The binder covered a mostly helical face of the plasmid stabilization system protein from Gracilinema caldarium, where a hydrophobic patch lay between charged side chains. All structures and binding effects described here were computed, and confirming them would take experiments.

Target sequence: MNRDIVWSLDASDEFVEIILYITEHSGNNVARTIYEKIIKKIENLVDFPAIGRKVPELESVGNTEYYEIIESPWRIIYRYTENEVYIVSIIDGRRNIEEILYKKIIKGKIW

Starting binder sequence: RLKFVQDDSPEEFIEFLEFLLDLAEESAYKNGNYPFAYVILRRAYEIAKRRNPEFFRRFLRRLRR

Predicted starting complex, target first:
């Protein structure tokens, strides 16, 4: 089965910000390495979407549809169906994740 | 937040812009992430326009390829 990878606008924006930050502080080569590592982990979800764990912060409020994989320090949050892997967000795991996810719930970005 | 406060080298700035364009192309072509490609191209355009009109013209030529 081939799943399509679909990127939310939030995840795309967040990924750009991560890459721009790394480029400015660590240079183009480091930024490309991180870009490729994140892309490779996301691509593995096409065949192995259940490899991630449920997002603890969402599970604690009753939402069990979202999963995460980690490219330290970034948490890559997604959900999936038989046909799609939907990339919801990419968040620096050192930040207050609960606050960030709560804001997304209020804005209707995560259900 | 971008920290391009100094215009030290036109070559380094052009290399930075070309890197962003390369990622945008790869994101769209290989990953199907068109929102990423769009946002990064817009940021490159804004950076080039703000810094130097000459670099802005070079940037536009690359987009037209």
């Amino acid at each position: 089965m081939n799943r399509d990878i679909v990127w939310s606008l939030d995840a795309s924006d967040e990924f750009v910000e991560i890459i721009l930050y790394i480029t400015e502080h660590s240079g183009n080569n480091v930024a490309r390495t991180i870009y490729e590592k994140i892309i490779k982990k996301i691509e593995n979800l096409v065949d192995f979407p259940a490899i991630g764990r449920k997002v603890p912060e969402l599970e604690s409020v009753g939402n069990t549809e979202y999963y995460e994989i980690i490219e330290s320090p970034w948490r890559i949050i997604y959900r999936y169906t038989e046909n799609e892997v939907y990339i919801v967000s990419i968040i620096d795991g050192r930040r207050n994740i609960e606050e960030i996810l709560y804001k997304k719930i209020i804005k209707g970005k995560i259900w | 937040r971008l920290k391009f406060v100094q215009d030290d080298s036109p070559e380094e700035f052009i290399e930075f812009l070309e890197f962003l364009l390369d990622l945008a192309e790869e994101s769209a072509y290989k990953n199907g992430n068109y929102p990423f490609a769009y946002v990064i191209l817009r940021r490159a355009y804004e950076i080039a326009k703000r810094r130097n009109p000459e670099f802005f013209r070079r940037f536009l030529r690359r987009l037209r390829r």

The target's Phe15, Val16, Ile19, Leu20 and Tyr35 formed the patch, with Glu17, Glu24, Arg32 and Glu36 around it. The binder met this surface mainly through its second and third helices. Each candidate was built from, and compared with, the best design so far, called the parent.

## Candidate 1

The first candidate had valine in place of Leu21, tyrosine in place of Glu26 and leucine in place of Ile40. Leu21 had no steady target contact, while Ile40 touched target Val16. Glu26, on helix 2, lay against the target's Tyr35 and formed a salt bridge with its Arg32, but sat near the like-charged Glu36.

The predicted effect was positive, and all three were kept. Tyr26 packed against target Tyr35 and Glu36 and hydrogen-bonded to the latter, while Leu40 still touched Val16. Elsewhere, Ser27 reached target Tyr35, and contacts with target Ser12 and Leu9 disappeared. Relieving charge repulsion may have outweighed losing the salt bridge, though no substitution was tested alone.

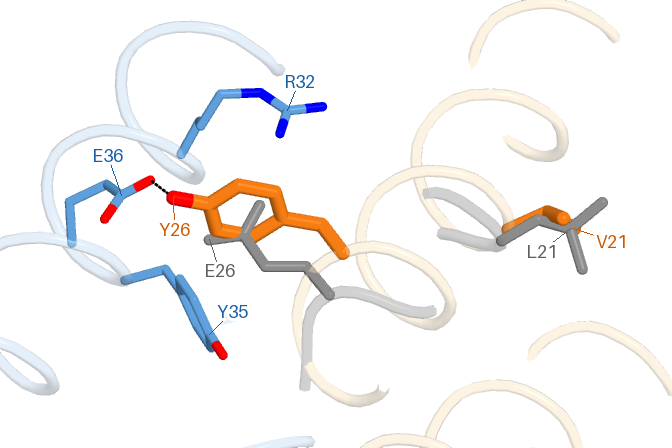
Tyrosine in place of Glu26 and valine in place of Leu21 (old side chains gray, new orange), with target Arg32, Tyr35 and Glu36 in blue. Only one of the repeated predictions is pictured each time, with dashes for its possible hydrogen bonds; the text counts only contacts that most of the models share.

## Candidate 2

Next came phenylalanine in place of Leu2, leucine in place of Phe36 and proline in place of Leu40. Leu2 grazed target Leu20 and Glu24. On helix 3, Phe36 nestled among target Phe15, Val16, Ile19 and Tyr35, and Leu40 touched Val16.

The predicted loss was large, leaving no reliable binding arrangement. Proline may have disrupted the helix, and leucine may have underfilled the aromatic ring's space.

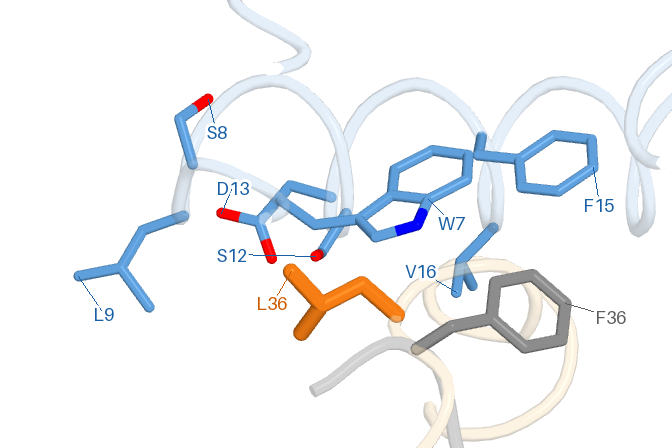
Leucine in place of Phe36, overlaid on the parent's pose, with target Trp7, Ser12, Phe15 and Val16.

## Candidate 3

This candidate carried aspartate in place of Leu20 on helix 2 and valine in place of Arg43 on helix 3. Both original residues touched the target's own Leu20, and Arg43 formed a salt bridge with target Glu17.

It badly underperformed in silico and could not be placed with confidence. Putting charge against a hydrophobic surface and removing a salt bridge were both plausible causes.

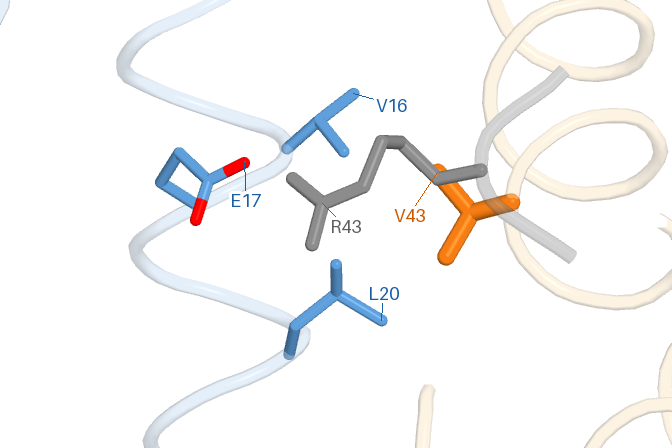
Valine in place of Arg43, overlaid on the parent's pose, with target Val16, Glu17 and Leu20.

## Candidate 4

Tryptophan in place of Phe4 accompanied glutamate in place of Phe36. Phe4, on helix 1, only brushed target Glu24, whereas Phe36 occupied the hydrophobic patch.

The pair was expected to hurt greatly, and no dependable complex emerged. The cost of burying glutamate's charge seemed the likelier reason.

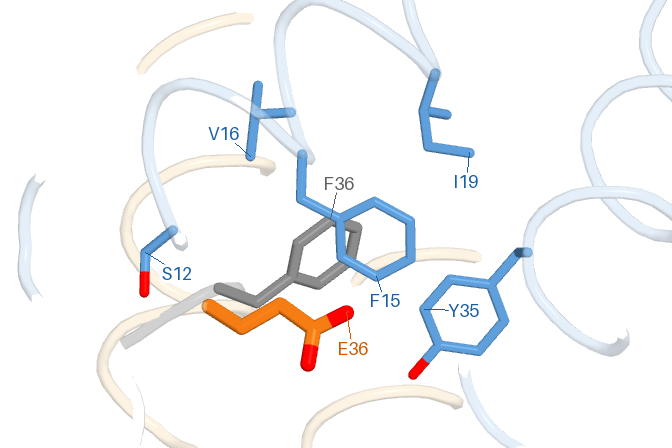
Glutamate in place of Phe36, overlaid on the parent's pose, with target Phe15, Val16, Ile19 and Tyr35.

## Candidate 5

The substitutions were glutamate in place of Asp7 on helix 1 and arginine in place of Tyr38 on helix 3. Neither original residue consistently touched the target.

Predicted binding was essentially unchanged, so the parent stayed. The new side chains also lacked steady contacts, which probably explained the tolerance.

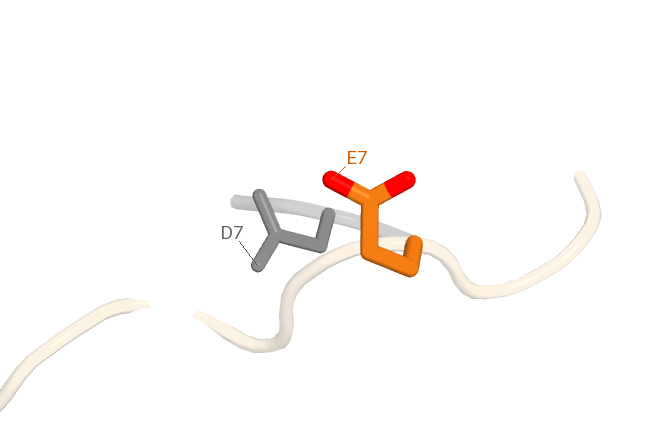
Glutamate in place of Asp7, with no target residue close enough to draw.

## Candidate 6

Tyrosine went in place of Leu2, a loop residue at the interface's fringe, and tryptophan in place of Leu20, which rested on target Leu20.

The predicted effect was strongly negative, with the binder's placement uncertain. Tryptophan may have been too bulky for the space between the helices.

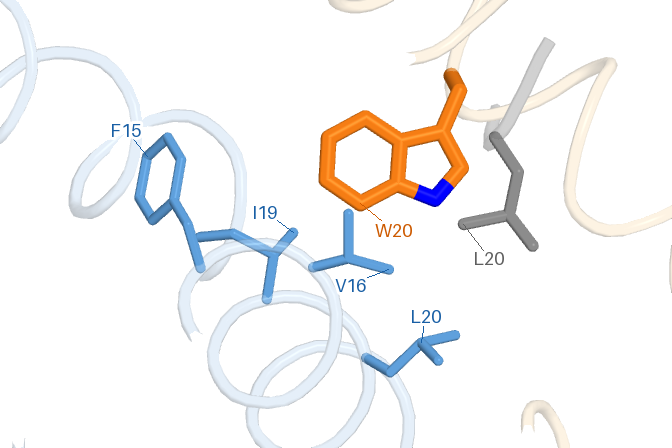
Tryptophan in place of binder Leu20, with target Phe15, Val16, Ile19 and Leu20.

## Candidate 7

The sole substitution was isoleucine in place of Phe4, which lightly touched target Glu24.

The candidate roughly matched the parent in silico and was not kept. Ile4 and its neighbor Lys3 both packed against target Glu24, suggesting that this edge did not require an aromatic ring.

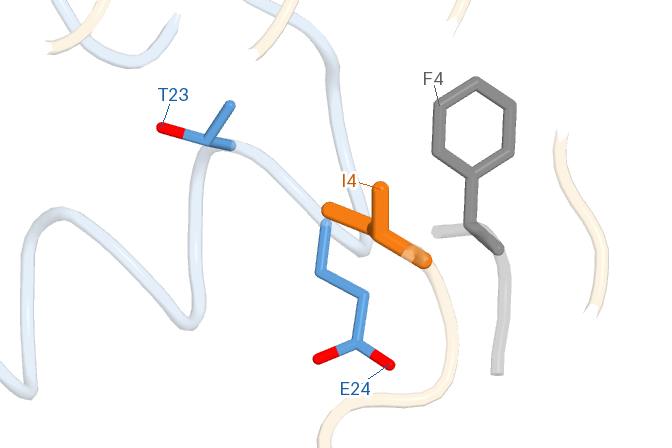
Isoleucine in place of Phe4, with target Thr23 and Glu24.

## Candidate 8

This design combined tyrosine in place of Phe19, leucine in place of Phe36 and serine in place of Arg43. Phe19, on helix 2, lay against target Thr23, Asn28, Ala31 and Arg32. Phe36 filled the hydrophobic patch, and Arg43 paired with target Glu17.

Together they were predicted to impair binding severely, and no trustworthy arrangement remained. With three contact points altered at once, the blame could not be divided.

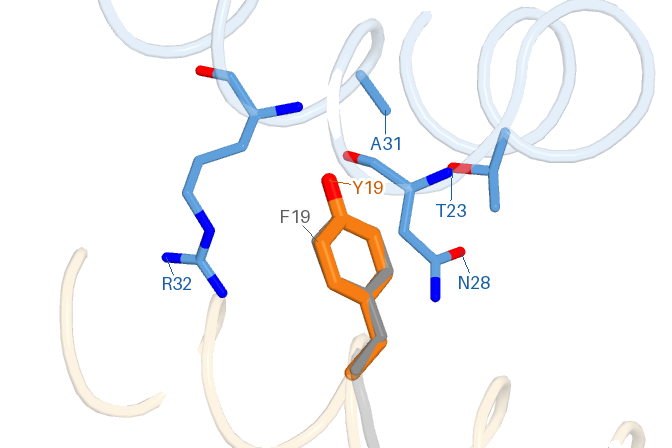
Tyrosine in place of Phe19, overlaid on the parent's pose, with target Thr23, Asn28, Ala31 and Arg32.

## Candidate 9

Tyrosine in place of Phe19 returned, now with alanine in place of Asp22. Asp22 skimmed target Arg32, one of Phe19's packing partners.

A large predicted loss followed, without a well-defined complex. The added hydroxyl may have fitted poorly, although losing Asp22 could also have mattered.

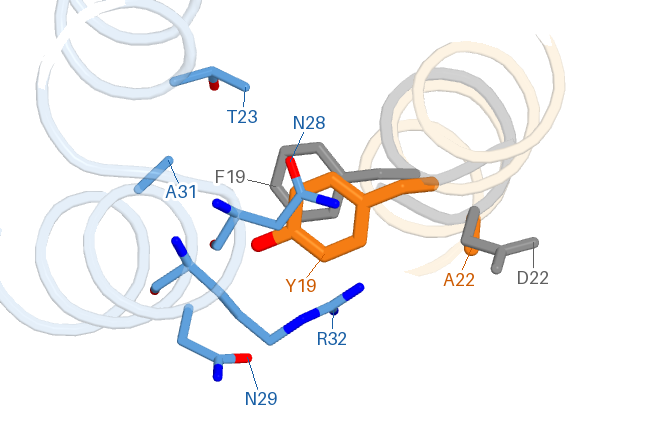
Tyrosine in place of Phe19 and alanine in place of Asp22, overlaid on the parent's pose, with target Thr23, Asn28, Ala31 and Arg32.

## Candidate 10

Helix 2 received alanine in place of Ser27 and threonine in place of Asn31. Ser27 packed against target Tyr35, and Asn31 hydrogen-bonded to it.

The predicted gain was large, making this the new parent. Both interactions persisted, and Thr31 also touched target Ile39. Asn33 gained a hydrogen bond to target Tyr35 and Leu40 reached target Leu20, while Phe19 lost contact with target Arg32. Alanine's preference for helices and threonine's methyl group may together have improved the fit.

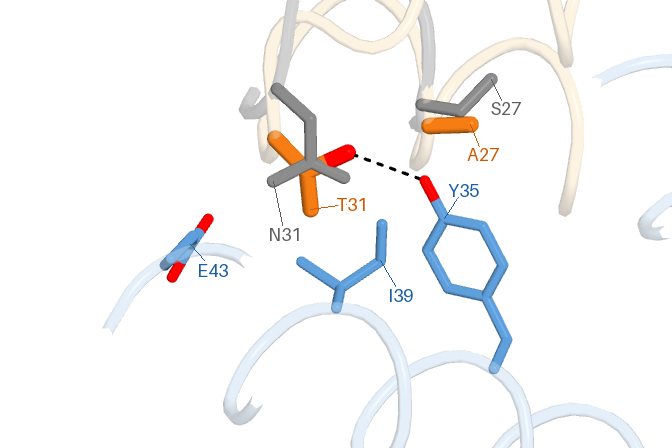
Threonine in place of Asn31 and alanine in place of Ser27, with target Tyr35, Ile39 and Glu43.

## Candidate 11

Histidine in place of Phe4 joined arginine in place of Tyr26 and isoleucine in place of Phe36. Phe4 grazed target Leu20 and Glu24, Tyr26 engaged target Tyr35 and Glu36, and Phe36 sat in the hydrophobic patch.

This combination underperformed by a wide margin in silico, leaving its contacts uncertain. Removing two aromatic rings from the main interface was a plausible cause.

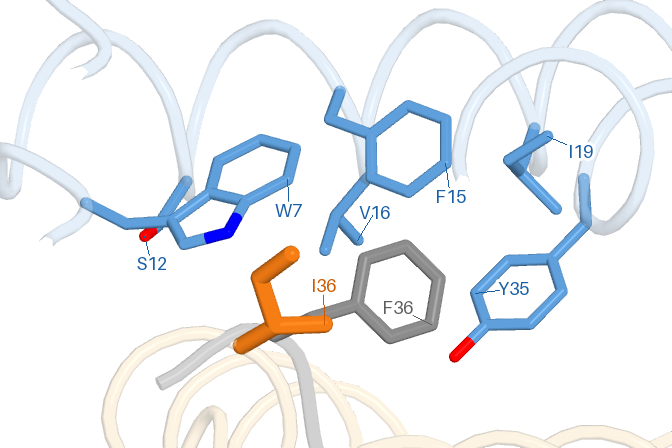
Isoleucine in place of Phe36, with target Phe15, Val16, Ile19 and Tyr35.

## Candidate 12

Serine in place of Arg43 was tested alone. The arginine bridged to target Glu17 and leaned on target Leu20.

This was predicted to impair binding sharply, with no reliable placement. Short, uncharged serine presumably supplied neither the charge pairing nor the packing.

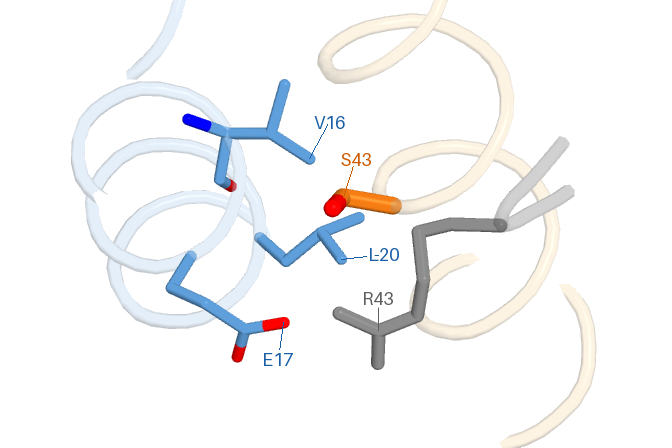
Serine in place of Arg43, overlaid on the parent's pose, with target Val16, Glu17 and Leu20.

## Candidate 13

Here the binder had valine in place of Phe4, leucine in place of Phe36 and isoleucine in place of Val39. Phe4 made only glancing contacts, while Val39 shared target Val16 with Phe36 in the hydrophobic patch.

The predicted effect was strongly negative, and the binding geometry was unresolved. All three positions remained hydrophobic, so shape probably mattered as well.

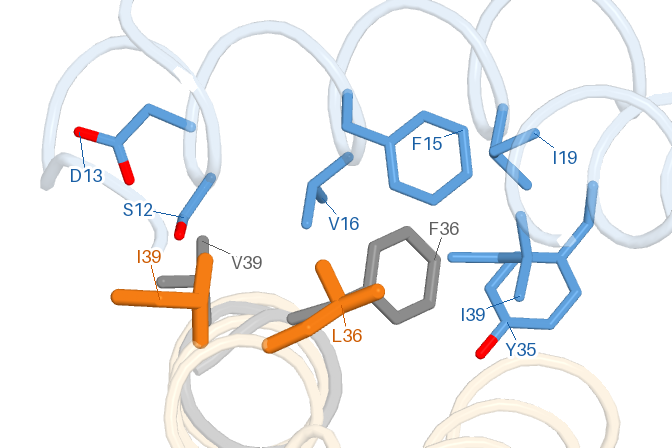
Leucine in place of Phe36 and isoleucine in place of Val39, with target Phe15, Val16, Ile19 and Tyr35.

## Candidate 14

Isoleucine in place of Phe4 reappeared with alanine in place of Phe56. Phe4 brushed target Leu20 and Glu24; Phe56, on helix 4, had no lasting target contact.

The candidate outperformed the parent in silico and replaced it. Ile4 only grazed target Glu24 and Ala56 stayed off the interface, so contacts did not explain the gain. Isoleucine's earlier neutrality pointed toward Ala56, but that test had used a different parent.

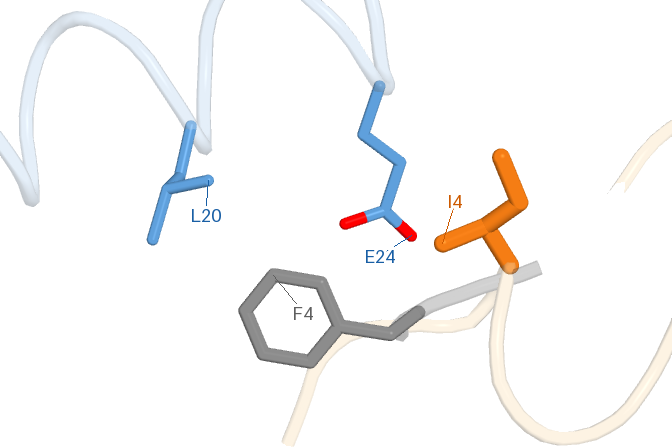
Isoleucine in place of Phe4, with target Leu20 and Glu24.

## Candidate 15

Arginine in place of Tyr26 was now tried by itself. The tyrosine lay against target Tyr35 and Glu36, hydrogen-bonding to the glutamate.

The result was a large predicted loss and no dependable complex. Although arginine could in principle pair with target Glu36, it may have lost the ring's packing and been repelled by target Arg32.

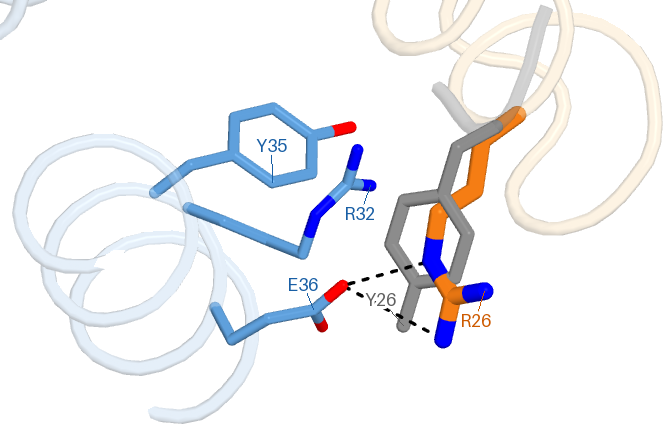
Arginine in place of Tyr26, with target Arg32, Tyr35 and Glu36.

## Candidate 16

Serine in place of Phe19 came with tyrosine in place of Leu20. Phe19 covered target Thr23, Asn28 and Ala31, and its neighbor touched target Leu20.

These substitutions were expected to hurt badly, and the binder's position became uncertain. Serine may have left a gap while tyrosine crowded the adjacent site.

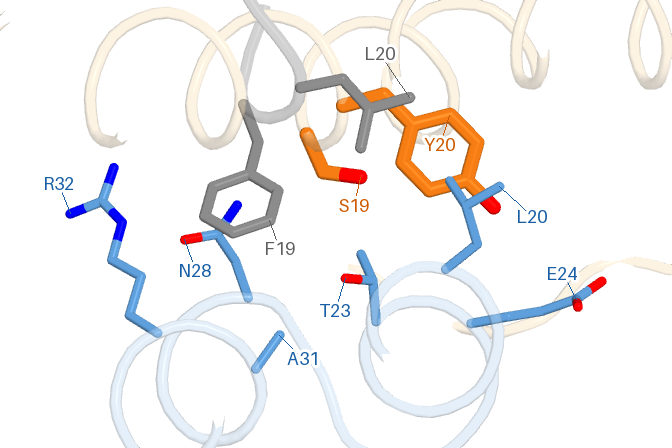
Serine in place of Phe19 and tyrosine in place of binder Leu20, with target Leu20, Thr23, Asn28 and Ala31.

## Candidate 17

Alanine was put in place of Leu23, a helix 2 residue resting on target Tyr35.

The predicted loss was large, with no convincing arrangement on the target. A lone methyl group probably could not fill the space that leucine had occupied.

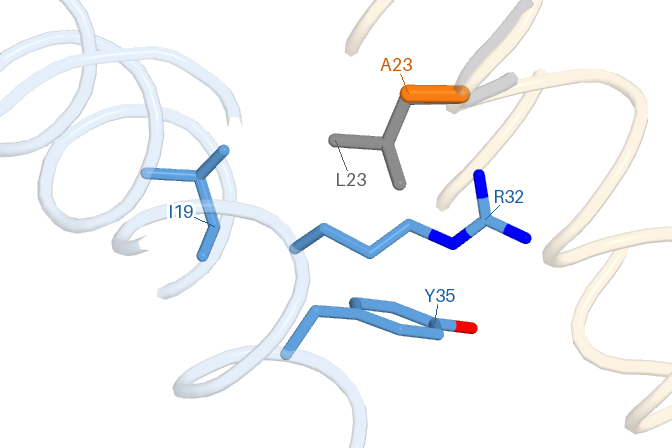
Alanine in place of Leu23, overlaid on the parent's pose, with target Ile19, Arg32 and Tyr35.

## Candidate 18

This candidate had alanine in place of Pro35, glutamate in place of Tyr45 and alanine in place of Leu63. Pro35, on helix 3, packed against target Trp7; the other two lacked steady target contacts.

The predicted effect was negative. Ala35 only skimmed target Trp7 and Ser12, and the others remained off the interface. Looser packing may have contributed, as may changes within the binder's own fold.

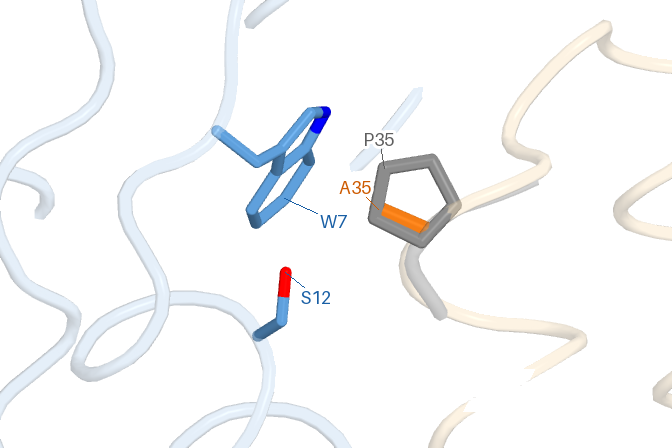
Alanine in place of Pro35, with target Trp7 and Ser12.

## Candidate 19

Glycine went in place of Asn52, a loop residue with no consistent target contact.

The substitution was predicted to improve binding and was kept. Gly52 made no steady contact either, so the interface offered no explanation. Glycine's backbone freedom may have eased the turn between helices.

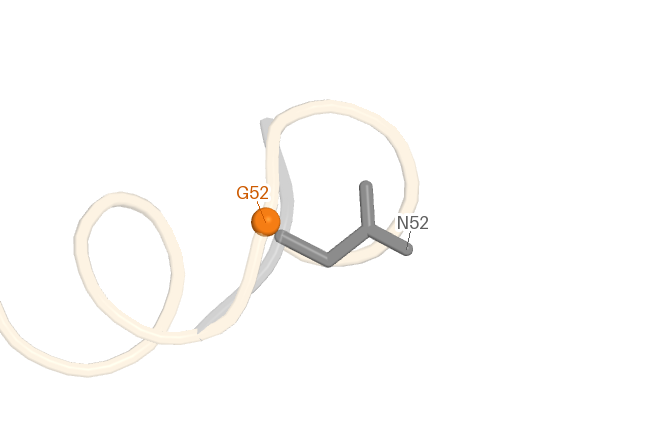
Glycine in place of Asn52, with no target residue close enough to draw.

## The resulting design

Candidate 19 was the best overall and far outperformed the starting binder in silico. It carried the new residues Ile4, Val21, Tyr26, Ala27, Thr31, Leu40, Gly52 and Ala56.

Final binder sequence: RLKIVQDDSPEEFIEFLEFLVDLAEYAAYKTGNYPFAYVLLRRAYEIAKRRGPEFARRFLRRLRR

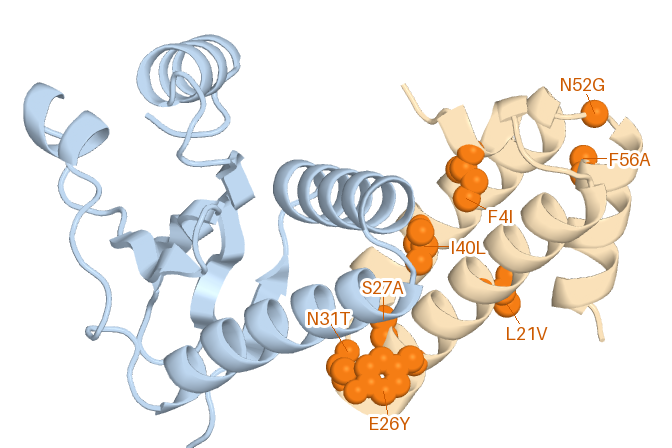
The whole final complex, with the target pale blue, the binder pale orange and side chains differing from the start as orange spheres.

The predictions favored a closely fitted hydrophobic center: binder Phe36 in the patch, Val39 and Leu40 over target Val16, Leu20 against target Leu20, and Phe19 beside target Thr23 and Ala31. Every candidate altering Phe19, Leu20 or Phe36 fared much worse, though always with other substitutions present. Leucine was strongly preferred to alanine at position 23, despite not being among the final design's contacts.

Around that center, the predictions favored Tyr26 hydrogen-bonding to target Glu36, compact Ala27 and Thr31 with polar Asn33 around target Tyr35, and long, positive Arg43 opposite target Glu17. In the final model, Arg42 also paired with target Asp13, and Pro35 rested on target Trp7. Position 4 tolerated isoleucine, and positions outside the interface were worth varying. The predictions argued against arginine at position 26, short side chains at 23 or 43 and, less certainly, a mid-helix proline or changes of charge or size in the hydrophobic center.